# Reshaping a nanobody against the ribonuclease VapC

The target is a VapC ribonuclease from Actinomycetota, and the sequence shown may be just one domain of the protein. The binder is a nanobody (VHH) of 118 residues.

Target sequence: MELRDAGARRWLLLDKSALARSGRLDPALGSPCLCAITRLEMLYSARSADAYEQLETELDVFHELSIDAETIAIARTAQRELAAQAHHRVPIPDLLIAACAQQHQAALLHLDRHYDVLARVLAFTPLRLEPRSPAVGG

Starting nanobody: EVQLVESGGGLVQPGGSLRLSCTASGMDSDDNIMGWYRQAPGNQRELAATINSRGYTYYADSVKGRFTISRDKNTVYLQMNSLKPEDTAVYYCHLVIPINRNYAYEYWGQGTQVTVSS

The site has two main parts. The nanobody's CDR3 runs along the target's N-terminal stretch from Ala6 to Trp11 and reaches Glu70 and the region from Gln103 to Gln105. CDR2 meets the end of a target helix around Val61. Numbering is sequential along each chain and follows no antibody scheme.

All structures and binding outcomes here are predictions, and none is a measurement. Each round makes one substitution in the baseline, the best design so far.

## Round 1: Tyr103→Leu

The binder's Tyr103, in CDR3, rests against the target's Arg9 and Arg10. What happens when leucine replaces it?

Result: Computed binding goes down, and the baseline stands. The variant has no reliable pose from which to read contacts. A flat ring may suit the surface along this strand better than a branched aliphatic side chain.

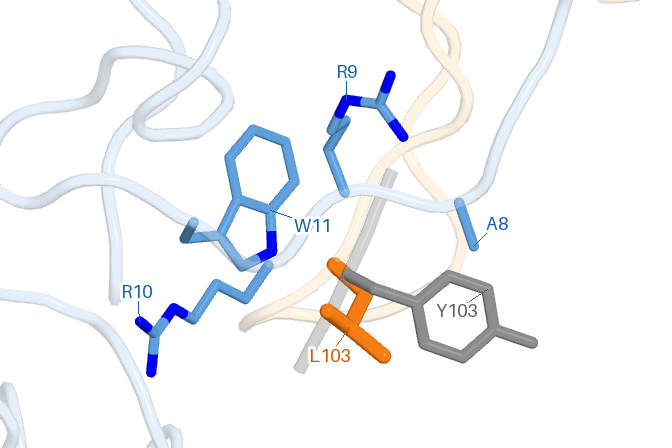
Tyr103→Leu, laid onto the earlier design's pose near target Ala8, Arg9, Arg10 and Trp11, with the old side chain gray, the new one orange and target residues blue. Each close-up shows one of several predicted models, with close polar atoms joined by dashes; the text goes by what most predictions agree on, which may be fewer bonds.

## Round 2: Tyr105→Pro

Further along CDR3, Tyr105 lies against the target's Gly7 and Ala8. How does proline fare here?

Result: The modelled interface deteriorates sharply, with no dependable placement of the binder, and proline is dropped. The binder residues on either side make backbone hydrogen bonds to the target. Proline restricts the backbone and lacks an amide hydrogen, so it probably disturbs that pairing.

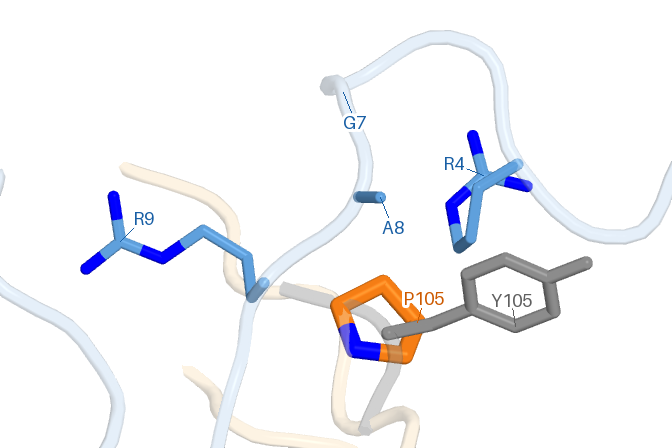
Tyr105→Pro, with target Arg4, Gly7, Ala8 and Arg9.

## Round 3: Tyr105→Arg

What if the same tyrosine, next to target Gly7 and Ala8, becomes a long, positively charged arginine?

Result: The substitution is predicted to be tolerated, with no gain, so tyrosine stays. Arg105 forms a salt bridge with the target's Asp5, and the binder's Ile99 picks up target Leu3. These contacts near the chain's end may simply offset the lost ring packing.

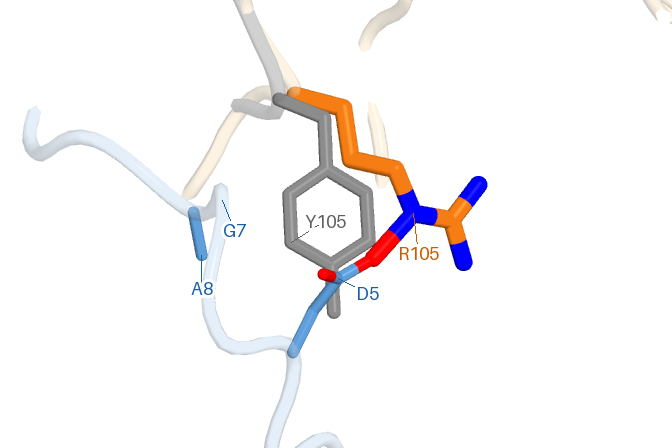
Tyr105→Arg, with target Asp5, Gly7 and Ala8.

## Round 4: Tyr56→Val

In CDR2, Tyr56 covers the target's Thr57, Asp60 and Val61. What does the smaller valine do in its place?

Result: By the model, this variant is far less likely to bind, and it is set aside. Its pose is uncertain. Valine is hydrophobic but probably too short to span the helix surface that the ring covers.

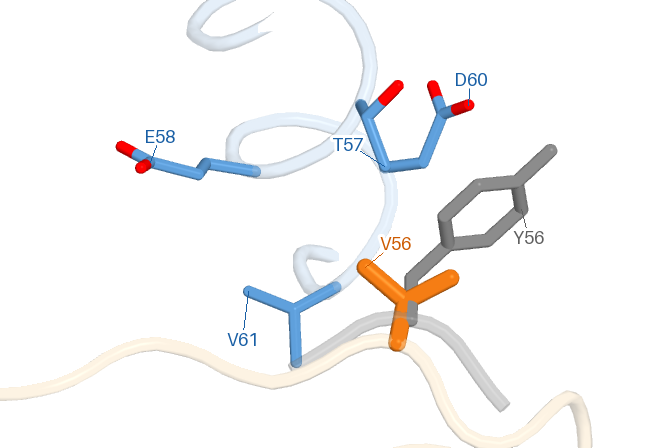
Tyr56→Val, with target Thr57, Glu58, Asp60 and Val61.

## Round 5: Ala104→Trp

Ala104 in CDR3 pairs its backbone with that of target Arg9 and sits against target Trp11. What follows from changing it to tryptophan?

Result: Predicted affinity decreases steeply, and alanine is kept. No trustworthy pose emerges. Backbone pairing holds this position close to the target, which likely leaves too little room for an indole ring.

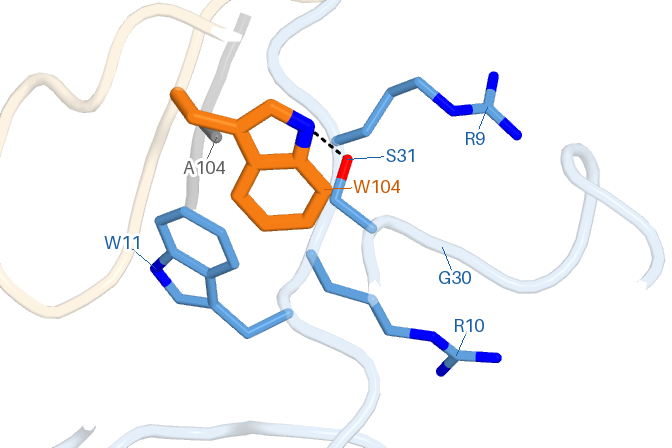
Ala104→Trp, with target Arg9, Arg10, Trp11, Gly30 and Ser31.

## Round 6: Tyr107→Phe

Tyr107, at the end of CDR3, touches the target's Ala6. What is the effect of removing its hydroxyl?

Result: Computed binding is about level, and the baseline is unchanged. Phe107 makes no consistent contact with the target, which suggests that the contact with Ala6 contributes little.

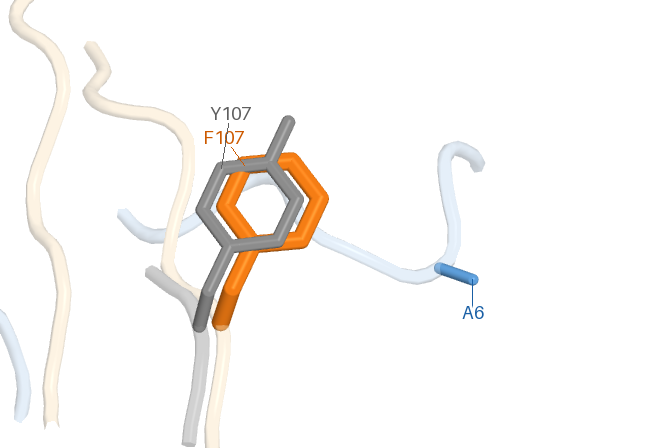
Tyr107→Phe, with target Ala6.

## Round 7: Thr50→Leu

Thr50 in CDR2 sits against the target's Val61. How does a longer, wholly nonpolar leucine compare?

Result: The modelled interface improves greatly, and the Leu50 variant becomes the baseline. Leucine keeps the contact with Val61 and also reaches target Phe62. Elsewhere, the binder's Tyr37 meets target Pro27 and its Asn52 gains a hydrogen bond to the backbone of Val61, while its Leu47 loses a backbone hydrogen bond with target Gly23. Leucine probably fills this hydrophobic patch more completely than the short, partly polar threonine.

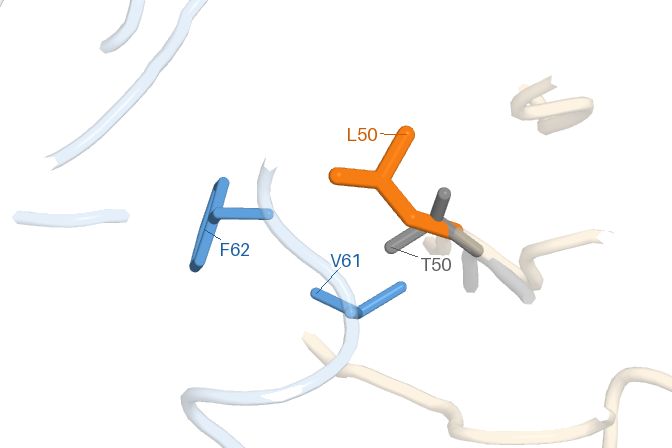
Thr50→Leu, with target Val61 and Phe62.

## Round 8: Asn102→Tyr

In the current baseline, Asn102 in CDR3 only grazes the target's Arg9, Arg10, Trp11, His104 and Gln105. What does tyrosine make of this position?

Result: Predicted affinity increases, and Tyr102 is carried forward alongside Leu50. The ring settles against target His104 and Gln105, although the binder's Arg45 loses contact with target Pro27. A broad aromatic side chain seems to turn a loose approach into real packing, even against polar neighbours.

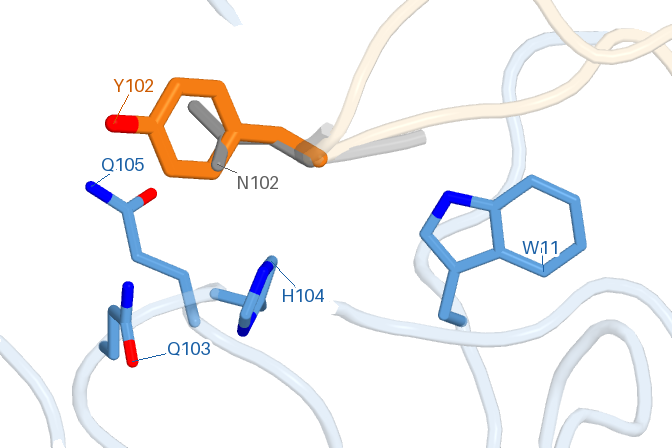
Asn102→Tyr, with target Trp11, Gln103, His104 and Gln105.

## Round 9: Tyr56→Phe

The binder's Tyr56 still lies across target Thr57, Asp60 and Val61. What happens with phenylalanine here?

Result: The modelled interface is essentially unchanged, so Tyr56 remains. Phe56 covers the same residues. Taken with the valine in round 4, this suggests that the ring does the work and the hydroxyl is dispensable.

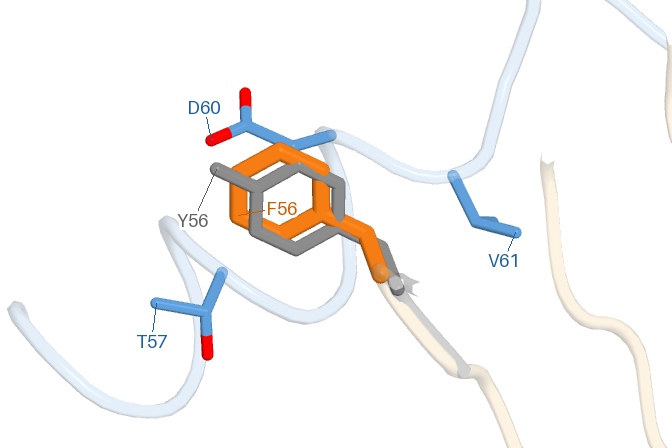
Tyr56→Phe, with target Thr57, Asp60 and Val61.

## Round 10: Asn52→Leu

Asn52 in CDR2 hydrogen-bonds to the backbone of target Asp60 and Val61, and also packs against Val61. How does leucine, similar in size but nonpolar, perform?

Result: The substitution is predicted to be severely damaging and is discarded. The binder no longer has a well-defined pose. Backbone carbonyls at the end of a helix often need hydrogen-bond partners, and leucine would likely cover them without supplying one.

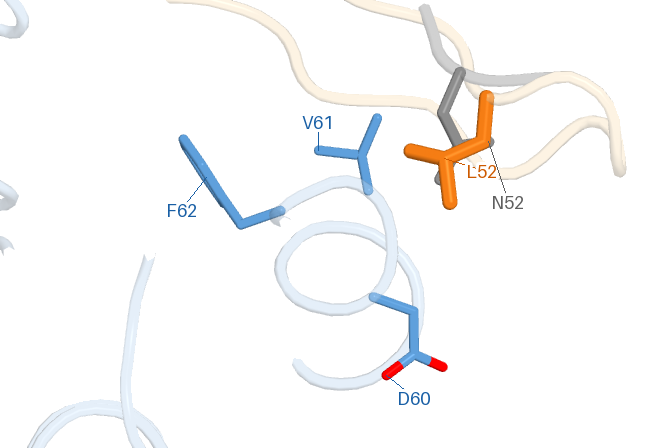
Asn52→Leu, with target Asp60, Val61 and Phe62.

## Round 11: Glu106→Gln

Glu106 in CDR3 pairs its backbone with target Gly7, while its side chain lies along target Arg9 and forms a salt bridge with it. What comes of replacing the acid with an amide?

Result: Computed binding goes up, and Gln106 joins Leu50 and Tyr102 in the baseline. The salt bridge is gone, but the Gly7 pairing and Arg9 packing persist. Glutamine also packs against target Pro27 and hydrogen-bonds to its backbone and to target Ser31. The binder's His94 now meets Pro27 too, and its Arg101 regains a hydrogen bond to the backbone of target Gln103.

Unlike a carboxylate, an amide can donate a hydrogen bond to a backbone carbonyl. That ability probably outweighs the lost charge pair.

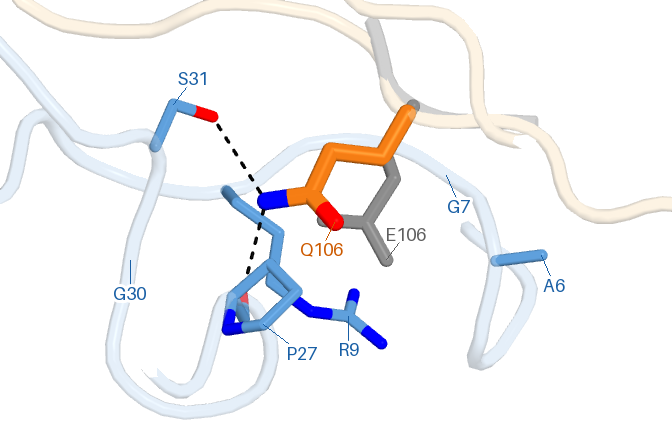
Glu106→Gln, with target Ala6, Gly7, Arg9, Pro27, Gly30 and Ser31.

## Round 12: Tyr102→Phe

The binder's Tyr102 packs against target His104 and Gln105, and its backbone now pairs with target Trp11. How does the design respond to losing this hydroxyl?

Result: Predicted affinity holds roughly steady, and tyrosine is retained. Phe102 preserves these contacts, and the binder's Leu47 recovers its backbone hydrogen bond with target Gly23. The gain in round 8 therefore appears to come from the ring.

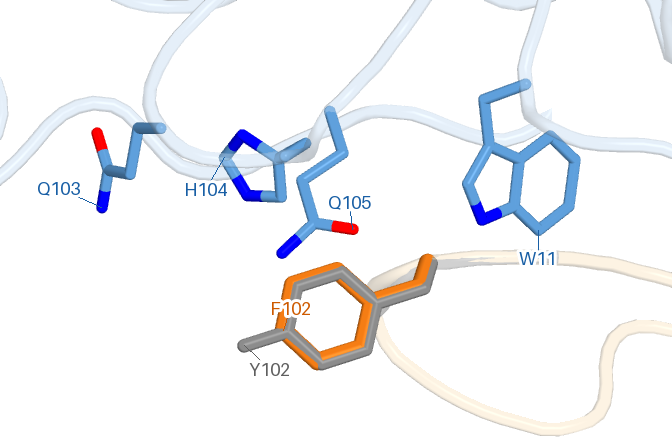
Tyr102→Phe, with target Trp11, Gln103, His104 and Gln105.

## Round 13: Thr57→Ser

The binder's own Thr57, in CDR2, makes only glancing contact with the target's Thr57, Glu58 and Val61. What does trimming it to serine do?

Result: The variant is about as likely to bind as the baseline, by the model, and is not adopted. Ser57 just brushes Glu58 and Val61. The missing methyl group probably had little to pack against.

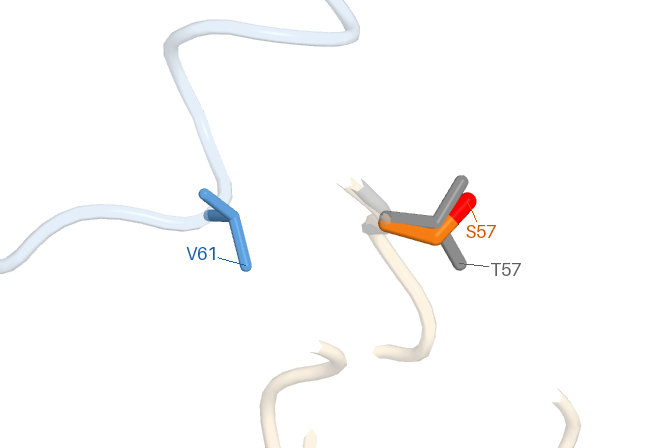
Binder Thr57→Ser, with target Val61.

## Round 14: Ile33→Val

Ile33 in CDR1 lightly touches the target's Val61 and His63. How does the shorter valine fare?

Result: Computed binding hardly moves, so isoleucine stays. Val33 has only a faint contact with Val61, and the binder's Trp108 gains one with target Arg4. Shortening a side chain so loosely engaged seems to cost little.

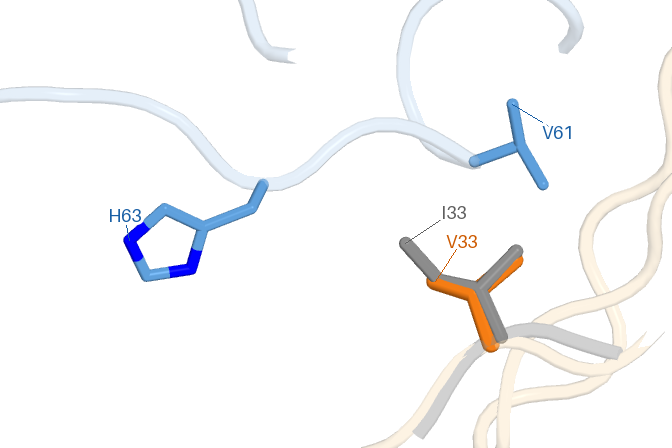
Ile33→Val, with target Val61 and His63.

## Round 15: Tyr103→Phe

In this baseline, the binder's Tyr103 rests against target Ala8. What happens when it becomes phenylalanine?

Result: The change is predicted to be tolerated, without displacing the baseline. Phe103 keeps the Ala8 contact. Together with the leucine in round 1, this points to a preference for an aromatic ring, although leucine was tried in an earlier design with different contacts here.

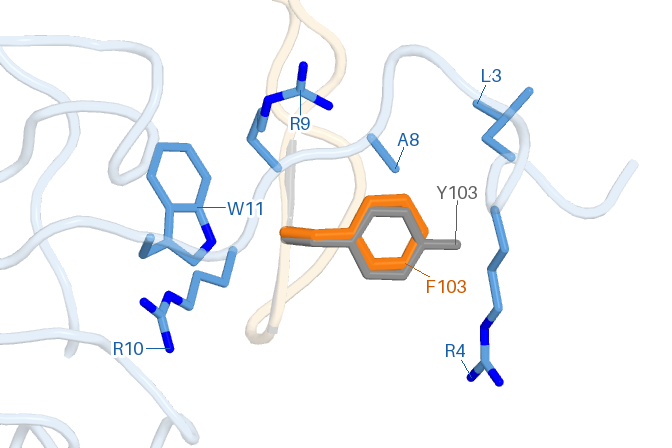
Tyr103→Phe, with target Leu3, Arg4, Ala8, Arg9, Arg10 and Trp11.

## Round 16: Tyr105→Ser

The binder's Tyr105 now also lies against target Ala8. What is the effect of a small, polar serine?

Result: Predicted affinity stays about the same, and the baseline is kept. Ser105 has no lasting contact with the target, while the binder's Arg101 gains a backbone hydrogen bond to target Trp11. With arginine and serine both accepted, the trouble with proline likely lies in the backbone and not in the loss of the ring.

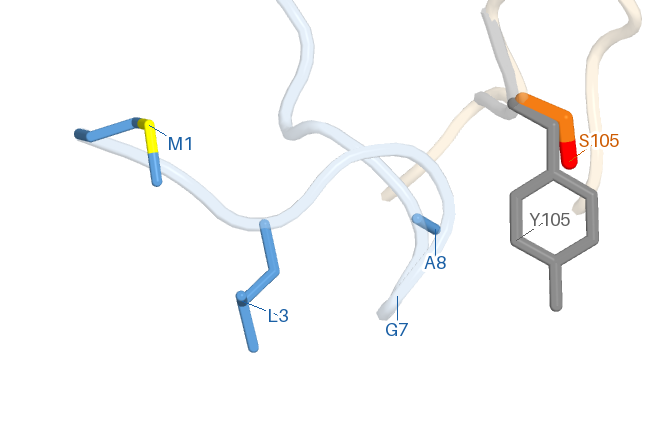
Tyr105→Ser, with target Met1, Leu3, Gly7 and Ala8.

## Round 17: Ile33→Met

The binder's Ile33 remains at the fringe of target Val61 and His63. What does a longer, flexible methionine do there?

Result: The modelled interface is no better and no worse, and Ile33 is retained. Met33 packs against Val61, and the binder's Leu47 meets target Ser22. The contacts do not explain why this extra packing brings no gain.

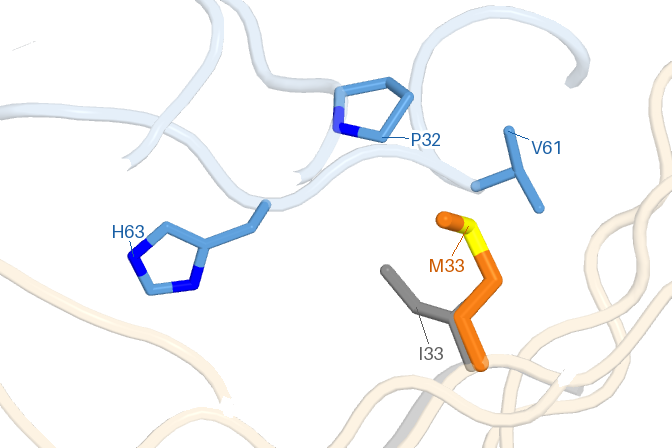
Ile33→Met, with target Pro32, Val61 and His63.

## What this target wants from a binder

The best design carries Thr50→Leu, Asn102→Tyr and Glu106→Gln. Its predicted binding is far better than that of the starting nanobody, and its interface is modelled with confidence.

Final nanobody: EVQLVESGGGLVQPGGSLRLSCTASGMDSDDNIMGWYRQAPGNQRELAALINSRGYTYYADSVKGRFTISRDKNTVYLQMNSLKPEDTAVYYCHLVIPINRYYAYQYWGQGTQVTVSS

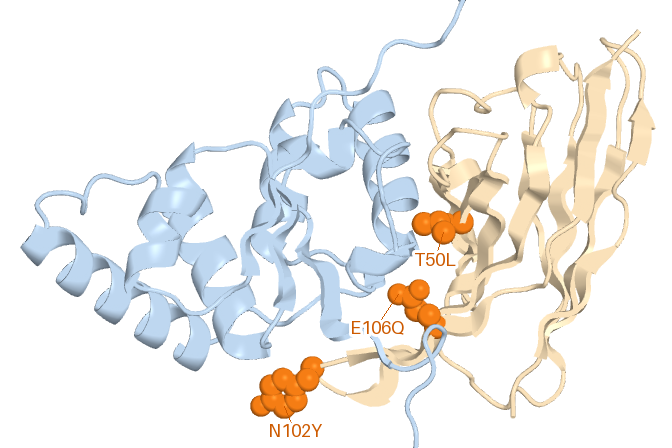
The final complex, with the target pale blue, the binder pale orange and the side chains that differ from the start as orange spheres.

In CDR2, the predictions favor leucine at position 50 against target Val61 and Phe62, asparagine at 52 to hydrogen-bond to the target backbone, and an aromatic ring at 56. The binder's Tyr58 also packs here and hydrogen-bonds to target Ser22, though it was never varied.

In CDR3, they favor backbone pairing with the target's Gly7, Arg9 and Trp11, supported by aromatic rings at 102 and 103 and a small residue at 104. At 106 they prefer glutamine, which reaches target Pro27 and Ser31, to glutamate. The binder's Pro98 packs against target Trp11 and His63, and its Arg101 forms a salt bridge with target Glu70, but neither was tested.

Binder positions 33, 57 and 107 accept the conservative changes tried, and 105 takes very different side chains. The predictions argue against proline at 105, great bulk at 104, a nonpolar replacement for Asn52, and exchanging the rings at 56 or 103 for smaller aliphatic groups.